The target is a MerR family transcriptional regulator from Gammaproteobacteria, possibly just one domain of it. Proteins of this family bind DNA and switch genes on or off.

Target sequence: MLIGRVAELTGATRKAIRHYESIGLIPEPERSGTYRIYNELDVSVIAMIRQAQVLGFTLKELKEIVSIKIKKKNYQLILLVH

The site considered here is mostly helical. Leu41, Val45, Met48, Ile49, Ala52, Leu55, Leu62 and Ile65 give it a greasy character, and Phe57 and Pro27 add to that from loops. Around them sit charged residues: Glu40 and Glu61 are acidic, while Lys69 and Lys73 are basic.

The binder is a 94-residue minibinder, and its helices 2 and 3 supply the residues discussed most below.

Starting binder sequence: NSPLEIGKRRLERMREAFKKIAENSEDALEGVEELVETAPTLLEQAGEEAREIAEENGSEFEEYLKAVKAVFSEIIAVVFEKIEEHEELEKLLQ

Backbone model:
């Protein structure tokens, strides 16, 4: 599906979706010519990011979460879960 | 029950559910799809509960929001990790 439909389904603006891509928060989408093509998984991830921002997460915080997950090697997940 | 109590109980249920998904998620595209489909809805519900808490008792809003962020930081990290694994697997199979 194209970026306009993704924006409708997720509540994110097209500018926000492109920004998520540019900062590496989501992977680069498939392309058909000049058009970005998104799948259902992309829509769900963008919706999650958008709702997290509504809740008060910053994009910086979201990127740090990805980086911290790589560094943790399960140690903090174990501590937080039990 | 107050919105704070309801929200905290729901957060603990979400943490437990995602812990189980994370434990099983090495194996399944199905686990990735479940996490990714569920997380936006759970975040929306948490946001609505936070808004209700702020309207009733603003001093409890910051406490609740901190708890939400802790839980969802773990959930979001797991979702991103599984998405990367899924994409790598798809490239290998296609």
């Amino acid at each position: 599906m194209l970026i306009g439909r993704v924006a409708e389904l997720t509540g994110a603006t097209r500018k926000a979706i492109r920004h998520y891509e540019s900062i590496g928060l989501i992977p680069e989408p498939e392309r058909s010519g000049t058009y970005r093509i998104y799948n259902e998984l992309d829509v769900s991830v963008i919706a999650m990011i958008r709702q997290a921002q509504v809740l008060g997460f910053t994009l910086k915080e979201l990127k740090e979460i990805v980086s911290i997950k790589i560094k943790k090697k399960n140690y903090q997940l174990i501590l937080l879960v039990h | 029950n107050s919105p704070l109590e309801i929200g905290k109980r729901r957060l603990e249920r979400m943490r437990e559910a995602f812990k189980k998904i994370a434990e099983n998620s090495e194996d399944a595209l199905e686990g990735v799809e479940e996490l990714v489909e569920t997380a936006p809805t759970l975040l929306e519900q948490a946001g609505e509960e936070a808004r209700e808490i702020a309207e009733e008792n603003g001093s409890e809003f910051e406490e609740y929001l901190k708890a939400v962020k802790a839980v969802f930081s773990e959930i979001i990290a797991v979702v991103f990790e599984k998405i990367e694994e899924h994409e790598e697997l798809e490239k290998l199979l296609q």

Nobody has measured binding here: every structure and every effect described is the output of a prediction model. The model does not settle on a reliable pose for the starting design, so at first there is little contact detail to reason from.

### Candidate 1: Arg15Phe and Ser73Phe

What's the verdict on Arg15Phe (helix 1) plus Ser73Phe (helix 3)? Unfavourable, with weaker predicted binding than the starting design, which remains the best design so far. Neither the old nor the new residues can be placed reliably against the target, so the contacts don't explain the drop. Both replacements put a large aromatic ring where a polar side chain was, and the two effects can't be separated.

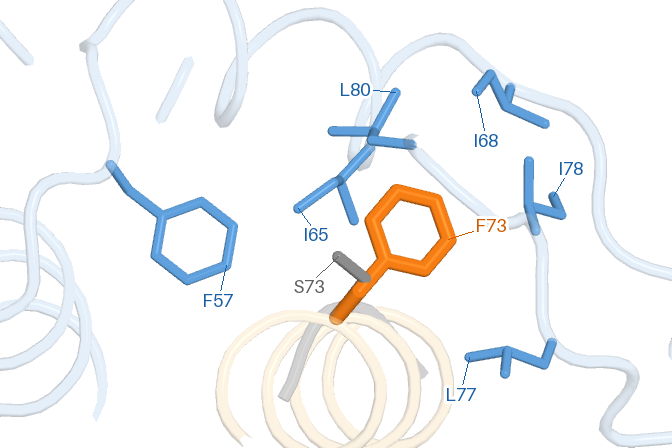
Close-up of the binder's Ser73Phe with target residues Phe57, Ile65, Ile68, Leu77, Ile78 and Leu80; the old side chain is gray, the new one orange and the target blue. These views use one predicted model apiece and draw its polar contacts as dashes; a bond that most other predictions lack is treated as absent in the text.

### Candidate 2: Leu65Met

Is the predicted binding of the binder to the target lower or higher after Leu65Met, in helix 3? Neither; it is essentially the same, and the starting design stays in place. In the candidate's pose, Met65 rests against the target's Leu55, but there is no dependable earlier pose to compare. A likely reason for the tie is that leucine and methionine are both hydrophobic and similar in size.

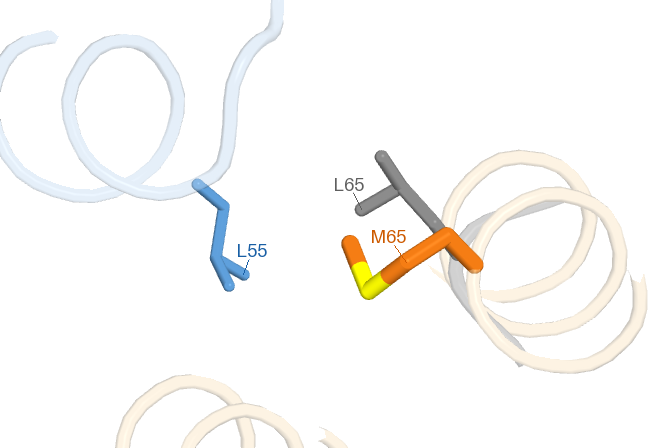
Close-up of the binder's Leu65Met beside the target's Leu55.

### Candidate 3: Leu43Ser and Ser73Phe

Is predicted binding gained or reduced with Leu43Ser (helix 2) and Ser73Phe (helix 3) together? Reduced, so the starting design is kept. Again no reliable contacts are available on either side of the change. Leu43Ser swaps a greasy side chain for a small polar one, which may suit a hydrophobic site poorly. But Ser73Phe was also part of the first candidate, which fell too, so the blame can't be assigned.

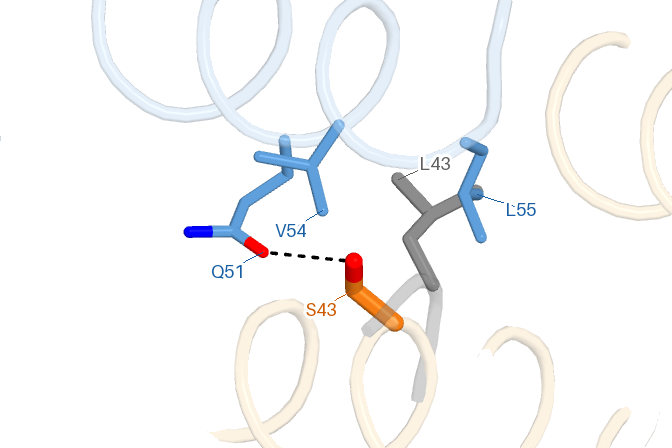
Close-up of the binder's Leu43Ser with target residues Gln51, Val54 and Leu55, the old binder being laid onto the new pose.

### Candidate 4: Phe72Tyr and Ser73Ile

Does the pair Phe72Tyr and Ser73Ile, side by side in helix 3, leave the predicted binding affinity of the binder intact? No, affinity drops, and the starting design carries on. The model gives no trustworthy contacts for either residue, before or after. Tyrosine adds a polar hydroxyl to the ring at 72, and isoleucine adds bulk and greasiness at 73; either could be at fault.

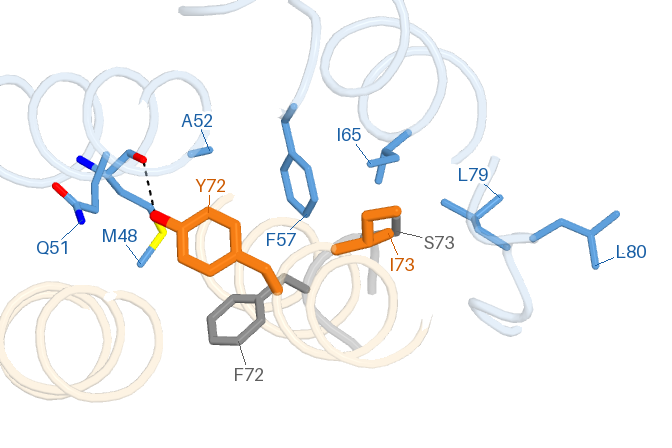
Close-up of the binder's Phe72Tyr and Ser73Ile with target residues Met48, Gln51, Ala52, Phe57, Ile65, Leu79 and Leu80.

### Candidate 5: Glu87Phe

I was wondering whether you might tell me if the Glu87Phe change, near the end of helix 3, makes this binder a weaker predicted binder of the target. Not weaker, just equivalent, so nothing is carried forward. Trading a negative charge for an aromatic ring is a drastic chemical change, yet the prediction hardly responds. With no reliable pose, the contacts can't say why.

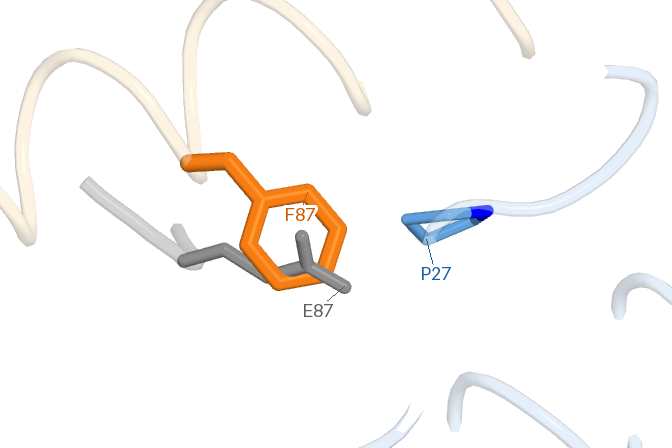
Close-up of the binder's Glu87Phe beside the target's Pro27.

### Candidate 6: Pro40Thr

What's the verdict on Pro40Thr, in helix 2? Favourable: predicted binding improves by a large margin, and this becomes the best design so far. Thr40 now sits against the target's Met48 and Gln51, in a pose the model can place. Proline is a poor fit within a helix because its backbone lacks the usual hydrogen-bonding NH, so threonine may let helix 2 form more regularly. As the only replacement made, it accounts for the whole predicted gain.

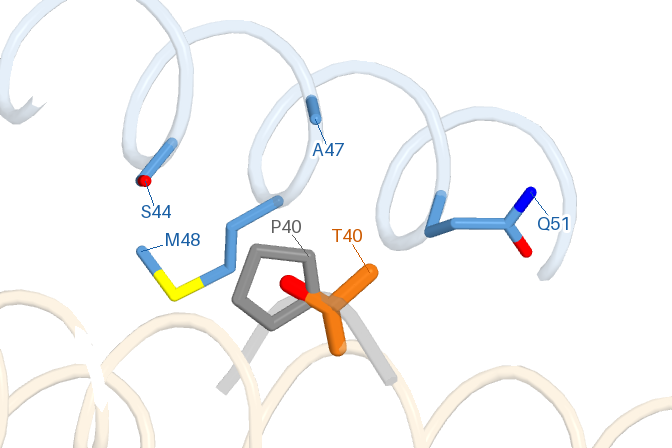
Close-up of the binder's Pro40Thr with target residues Ser44, Ala47, Met48 and Gln51.

### Candidate 7: Val78Glu, Val79Leu and Glu84Leu

Is the predicted binding of the binder to the target lower or higher after Val78Glu, Val79Leu and Glu84Leu, all in helix 3? Lower, so the Thr40 design is kept. Val78 only brushed the target's Lys69, and Glu78 holds no lasting contact. Residue 79 lies against Met48 either way. Glu84 had rested on the target's Lys73, with its backbone hydrogen-bonded there too; Leu84 turns to Ile70 instead. Losing a negative charge beside a lysine may be part of the cost, though three replacements came together.

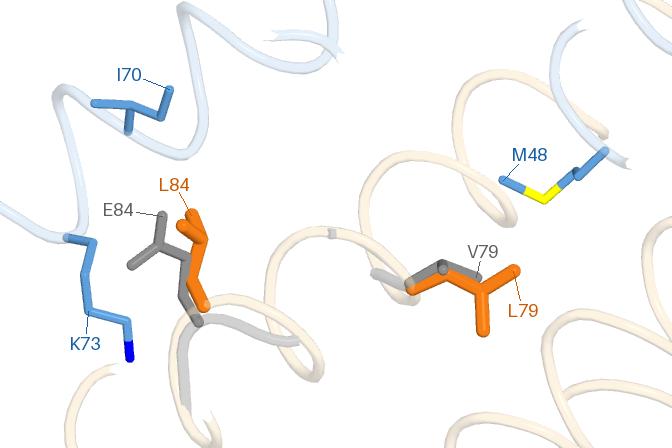
Close-up of the binder's Glu84Leu and Val79Leu with target residues Met48, Ile70 and Lys73.

### Candidate 8: Val36Met, Leu65Ala and Lys69Leu

Is predicted binding gained or reduced with Val36Met (helix 2), Leu65Ala and Lys69Leu (both helix 3)? Reduced, and heavily; the Thr40 design stays. Before the change, Val36 nestled among the target's Ser44, Val45 and Met48, while Leu65 made only slight contact with Leu55. The binder's Lys69 did more: it formed a salt bridge with Glu61, hydrogen-bonded to the backbone of Gly56 and lay along Phe57. Afterwards the reliable pose is gone. Leucine can't replace lysine's charge, which may matter most, but the trio isn't separated.

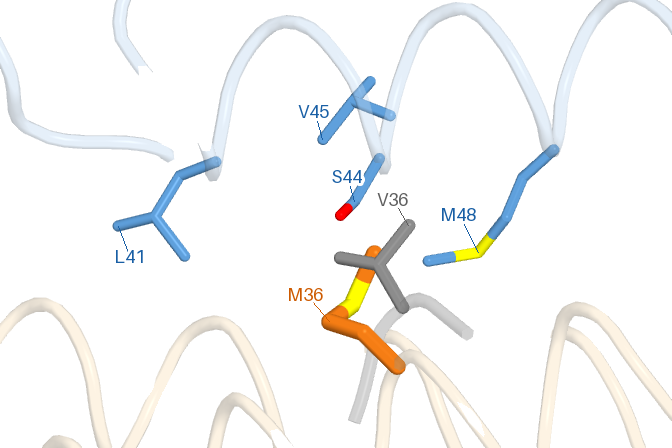
Close-up of the binder's Val36Met with target residues Leu41, Ser44, Val45 and Met48.

### Candidate 9: Glu37Val and His86Phe

Does Glu37Val (helix 2) with His86Phe (helix 3) leave the predicted binding affinity of the binder intact? Yes, it does, and the best design so far is unchanged. Residue 37 grazes the target's Ser44 before and after. His86 had only a light touch on Leu41, whereas Phe86 lies firmly against it. That extra greasy contact brings no predicted gain, perhaps because it sits at a marginal spot.

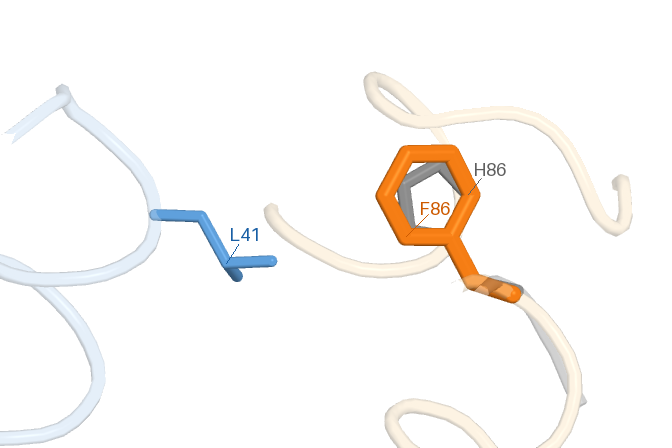
Close-up of the binder's His86Phe beside the target's Leu41.

### Candidate 10: Glu33Leu, Glu87Leu and Glu88Ala

I was wondering whether you might tell me if the Glu33Leu (helix 2), Glu87Leu and Glu88Ala (both helix 3) change makes this binder a weaker predicted binder of the target. Not weaker; stronger, in fact, and all three replacements are carried forward. Glu33 had hydrogen-bonded to the backbone of the target's Leu41, but it also sat near Glu40, another negative charge. Leu33 still covers Glu40 and Leu41. Glu87 had little contact to lose, while Glu88 gives up a salt bridge with Lys73. Relief of the repulsion at Glu40 may outweigh these losses, though the three were not tested apart.

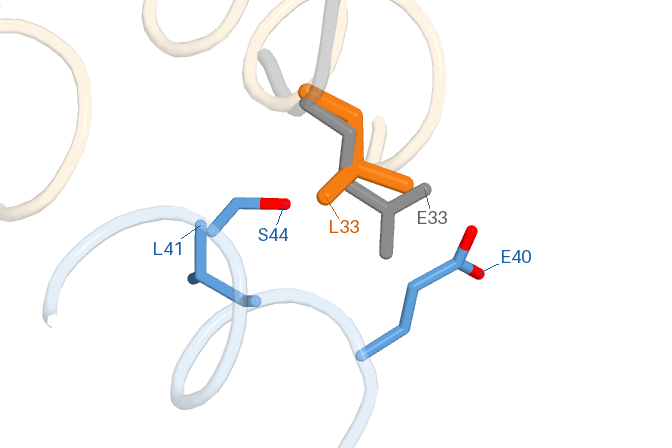
Close-up of the binder's Glu33Leu with target residues Glu40, Leu41 and Ser44.

### Candidate 11: Glu81Gln, Ile83Met and Glu84Asp

What's the verdict on Glu81Gln, Ile83Met and Glu84Asp, all in helix 3? Neutral. Predicted binding is unchanged, and the best design so far stands. Gln81 settles on the target's Lys69, which Glu81 only grazed. Residue 83 shifts from Leu41 to Val45, Asp84 loses a faint contact with Ile70, and the binder's Phe80 comes away from Met48. These gains and losses may simply cancel.

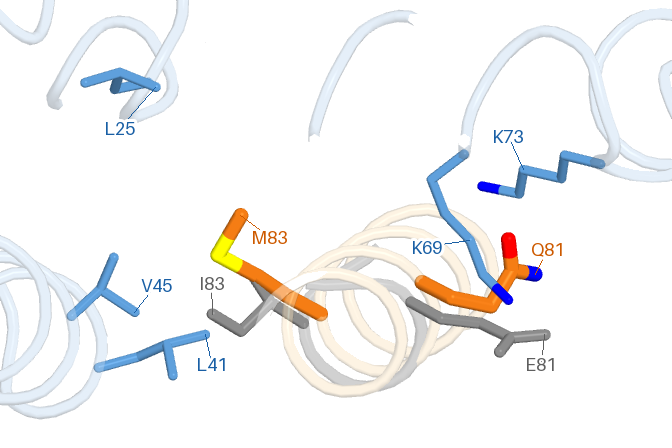
Close-up of the binder's Ile83Met and Glu81Gln with target residues Leu25, Leu41, Val45, Lys69 and Lys73.

### Candidate 12: Val36Pro and Ile76Leu

Is the predicted binding of the binder to the target lower or higher after Val36Pro (helix 2) and Ile76Leu (helix 3)? Neither; it is essentially the same, so neither is kept. Pro36 covers the same Ser44, Val45 and Met48 that Val36 did. Leu76 keeps Phe57 and Ile65 but trades Leu62 for Met48. Both positions stay hydrophobic, which probably explains the tie.

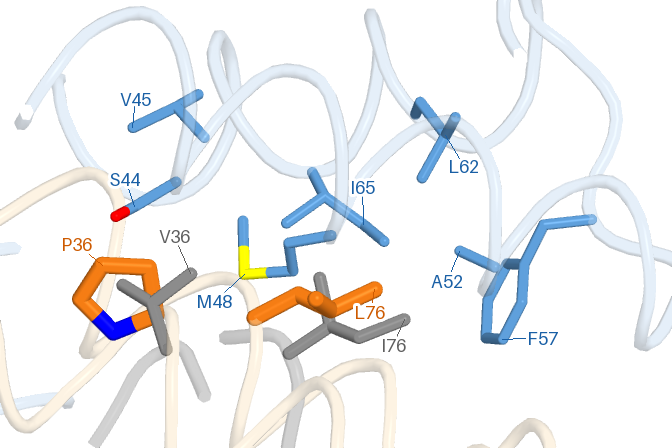
Close-up of the binder's Ile76Leu and Val36Pro with target residues Ser44, Val45, Met48, Ala52, Phe57, Leu62 and Ile65.

### Candidate 13: Glu74Pro and Ile83Val

Is predicted binding gained or reduced with Glu74Pro and Ile83Val, both in helix 3? Gained, and both replacements join the best design so far. Residue 74 has no lasting contact with the target in either form, so its part is unexplained, especially as proline usually disturbs helices. Val83 keeps Leu41 and adds Val45; its smaller side chain may fit better there. Elsewhere, the binder's Leu29 meets Leu41 and Phe80 reaches Ile49. The pair can't be split.

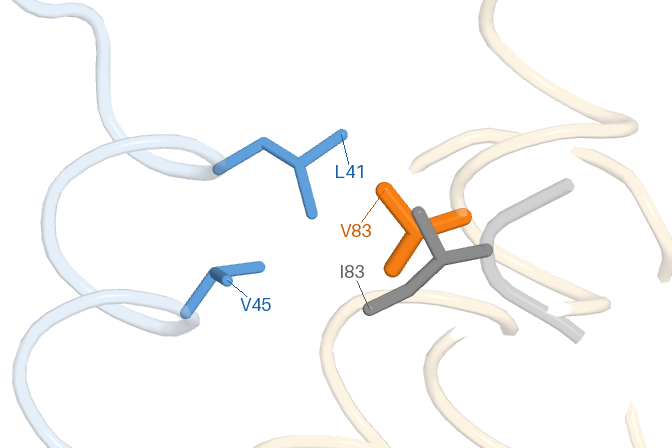
Close-up of the binder's Ile83Val with target residues Leu41 and Val45.

### Candidate 14: Glu44Lys

Does Glu44Lys, in helix 2, leave the predicted binding affinity of the binder intact? Yes, affinity is intact, and Glu44 stays. Either side chain lies against the target's Gln51, which is polar but uncharged and so may accept either charge. Phe80 of the binder loses its contacts with the target's Lys69, including a backbone hydrogen bond, without a visible penalty.

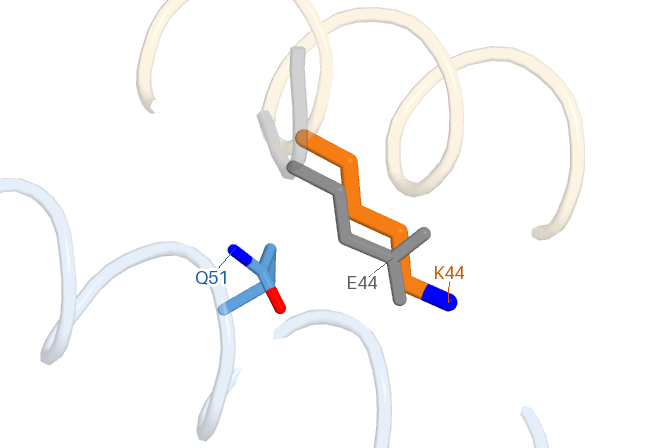
Close-up of the binder's Glu44Lys beside the target's Gln51.

### Candidate 15: Leu43Gln

I was wondering whether you might tell me if the Leu43Gln change, in helix 2, makes this binder a weaker predicted binder of the target. Not weaker, just equivalent, and Leu43 is retained. Leu43 rests on the target's Gln51 and Ala52. Gln43 keeps both, reaches Leu55 and hydrogen-bonds to the backbone of Met48. That new bond may offset the loss of greasiness.

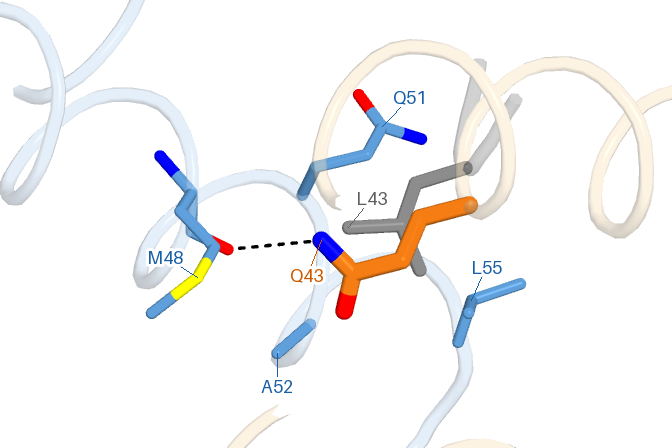
Close-up of the binder's Leu43Gln with target residues Met48, Gln51, Ala52 and Leu55.

### Candidate 16: Arg10Lys, Glu30Pro and Leu65Met

What's the verdict on Arg10Lys (helix 1), Glu30Pro (helix 2) and Leu65Met (helix 3)? Neutral. Predicted binding is unchanged, and none of the three is adopted. Residues 10 and 30 hold no steady contact with the target in either form, which fits their small effect. Met65 meets Leu55 more fully than Leu65 did, again without a predicted benefit.

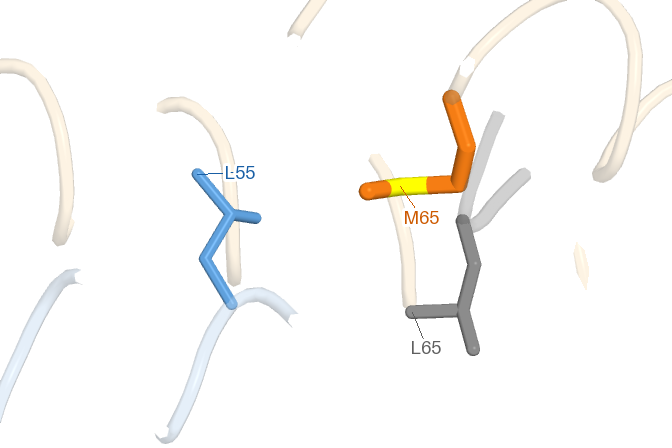
Close-up of the binder's Leu65Met beside the target's Leu55 in this later pose.

### The final design, and what this target wants

The best design overall is the one from candidate 13, carrying Glu33Leu, Pro40Thr, Glu74Pro, Ile83Val, Glu87Leu and Glu88Ala. It is predicted to bind far better than the starting design, in a pose the model places with confidence.

Final binder sequence: NSPLEIGKRRLERMREAFKKIAENSEDALEGVLELVETATTLLEQAGEEAREIAEENGSEFEEYLKAVKAVFSPIIAVVFEKVEEHLALEKLLQ

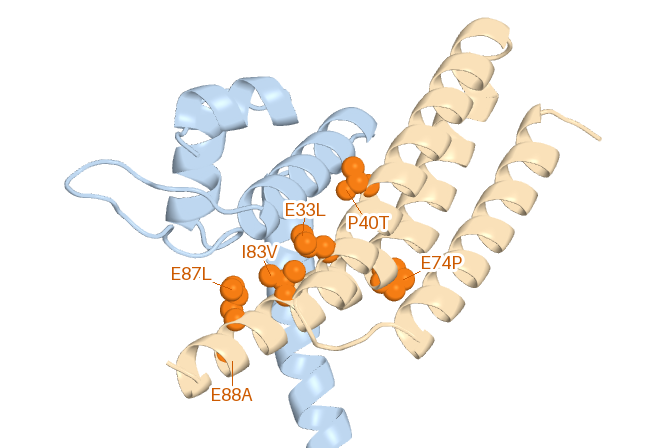
The whole final complex, with the target in pale blue, the binder in pale orange and the side chains that differ from the start as orange spheres.

The predictions favor a greasy face on helix 2. Leu29 and Leu33 cover the target's Leu41, Val36 sits by Val45, and Thr40 rests on Met48 and Gln51. Threonine in place of proline at 40 is the clearest lesson, since it was tested alone. Position 43 accepts leucine or glutamine, and 44 accepts either charge.

On helix 3, the predictions favor hydrophobic side chains at 76, 79, 80 and 83, facing a patch that includes Met48, Ile65, Leu41 and Val45. Val83 is in the final design, but its benefit was never separated from that of Glu74Pro. The binder's Lys69 seems worth keeping for its salt bridge with Glu61 and its hydrogen bond to Gly56. Acidic residues at 84 and 85 suit the target's Lys69 and Lys73, where they form salt bridges in the final pose.

Some things look best avoided, with doubt where replacements came together. Bulky side chains at 73 appeared only in candidates that fell, whereas Ser73 sits neatly on Ile65. An acidic residue at 33 faces the like charge of Glu40. Extra greasy contact at the margins, as at 65 or 86, earned nothing in these predictions.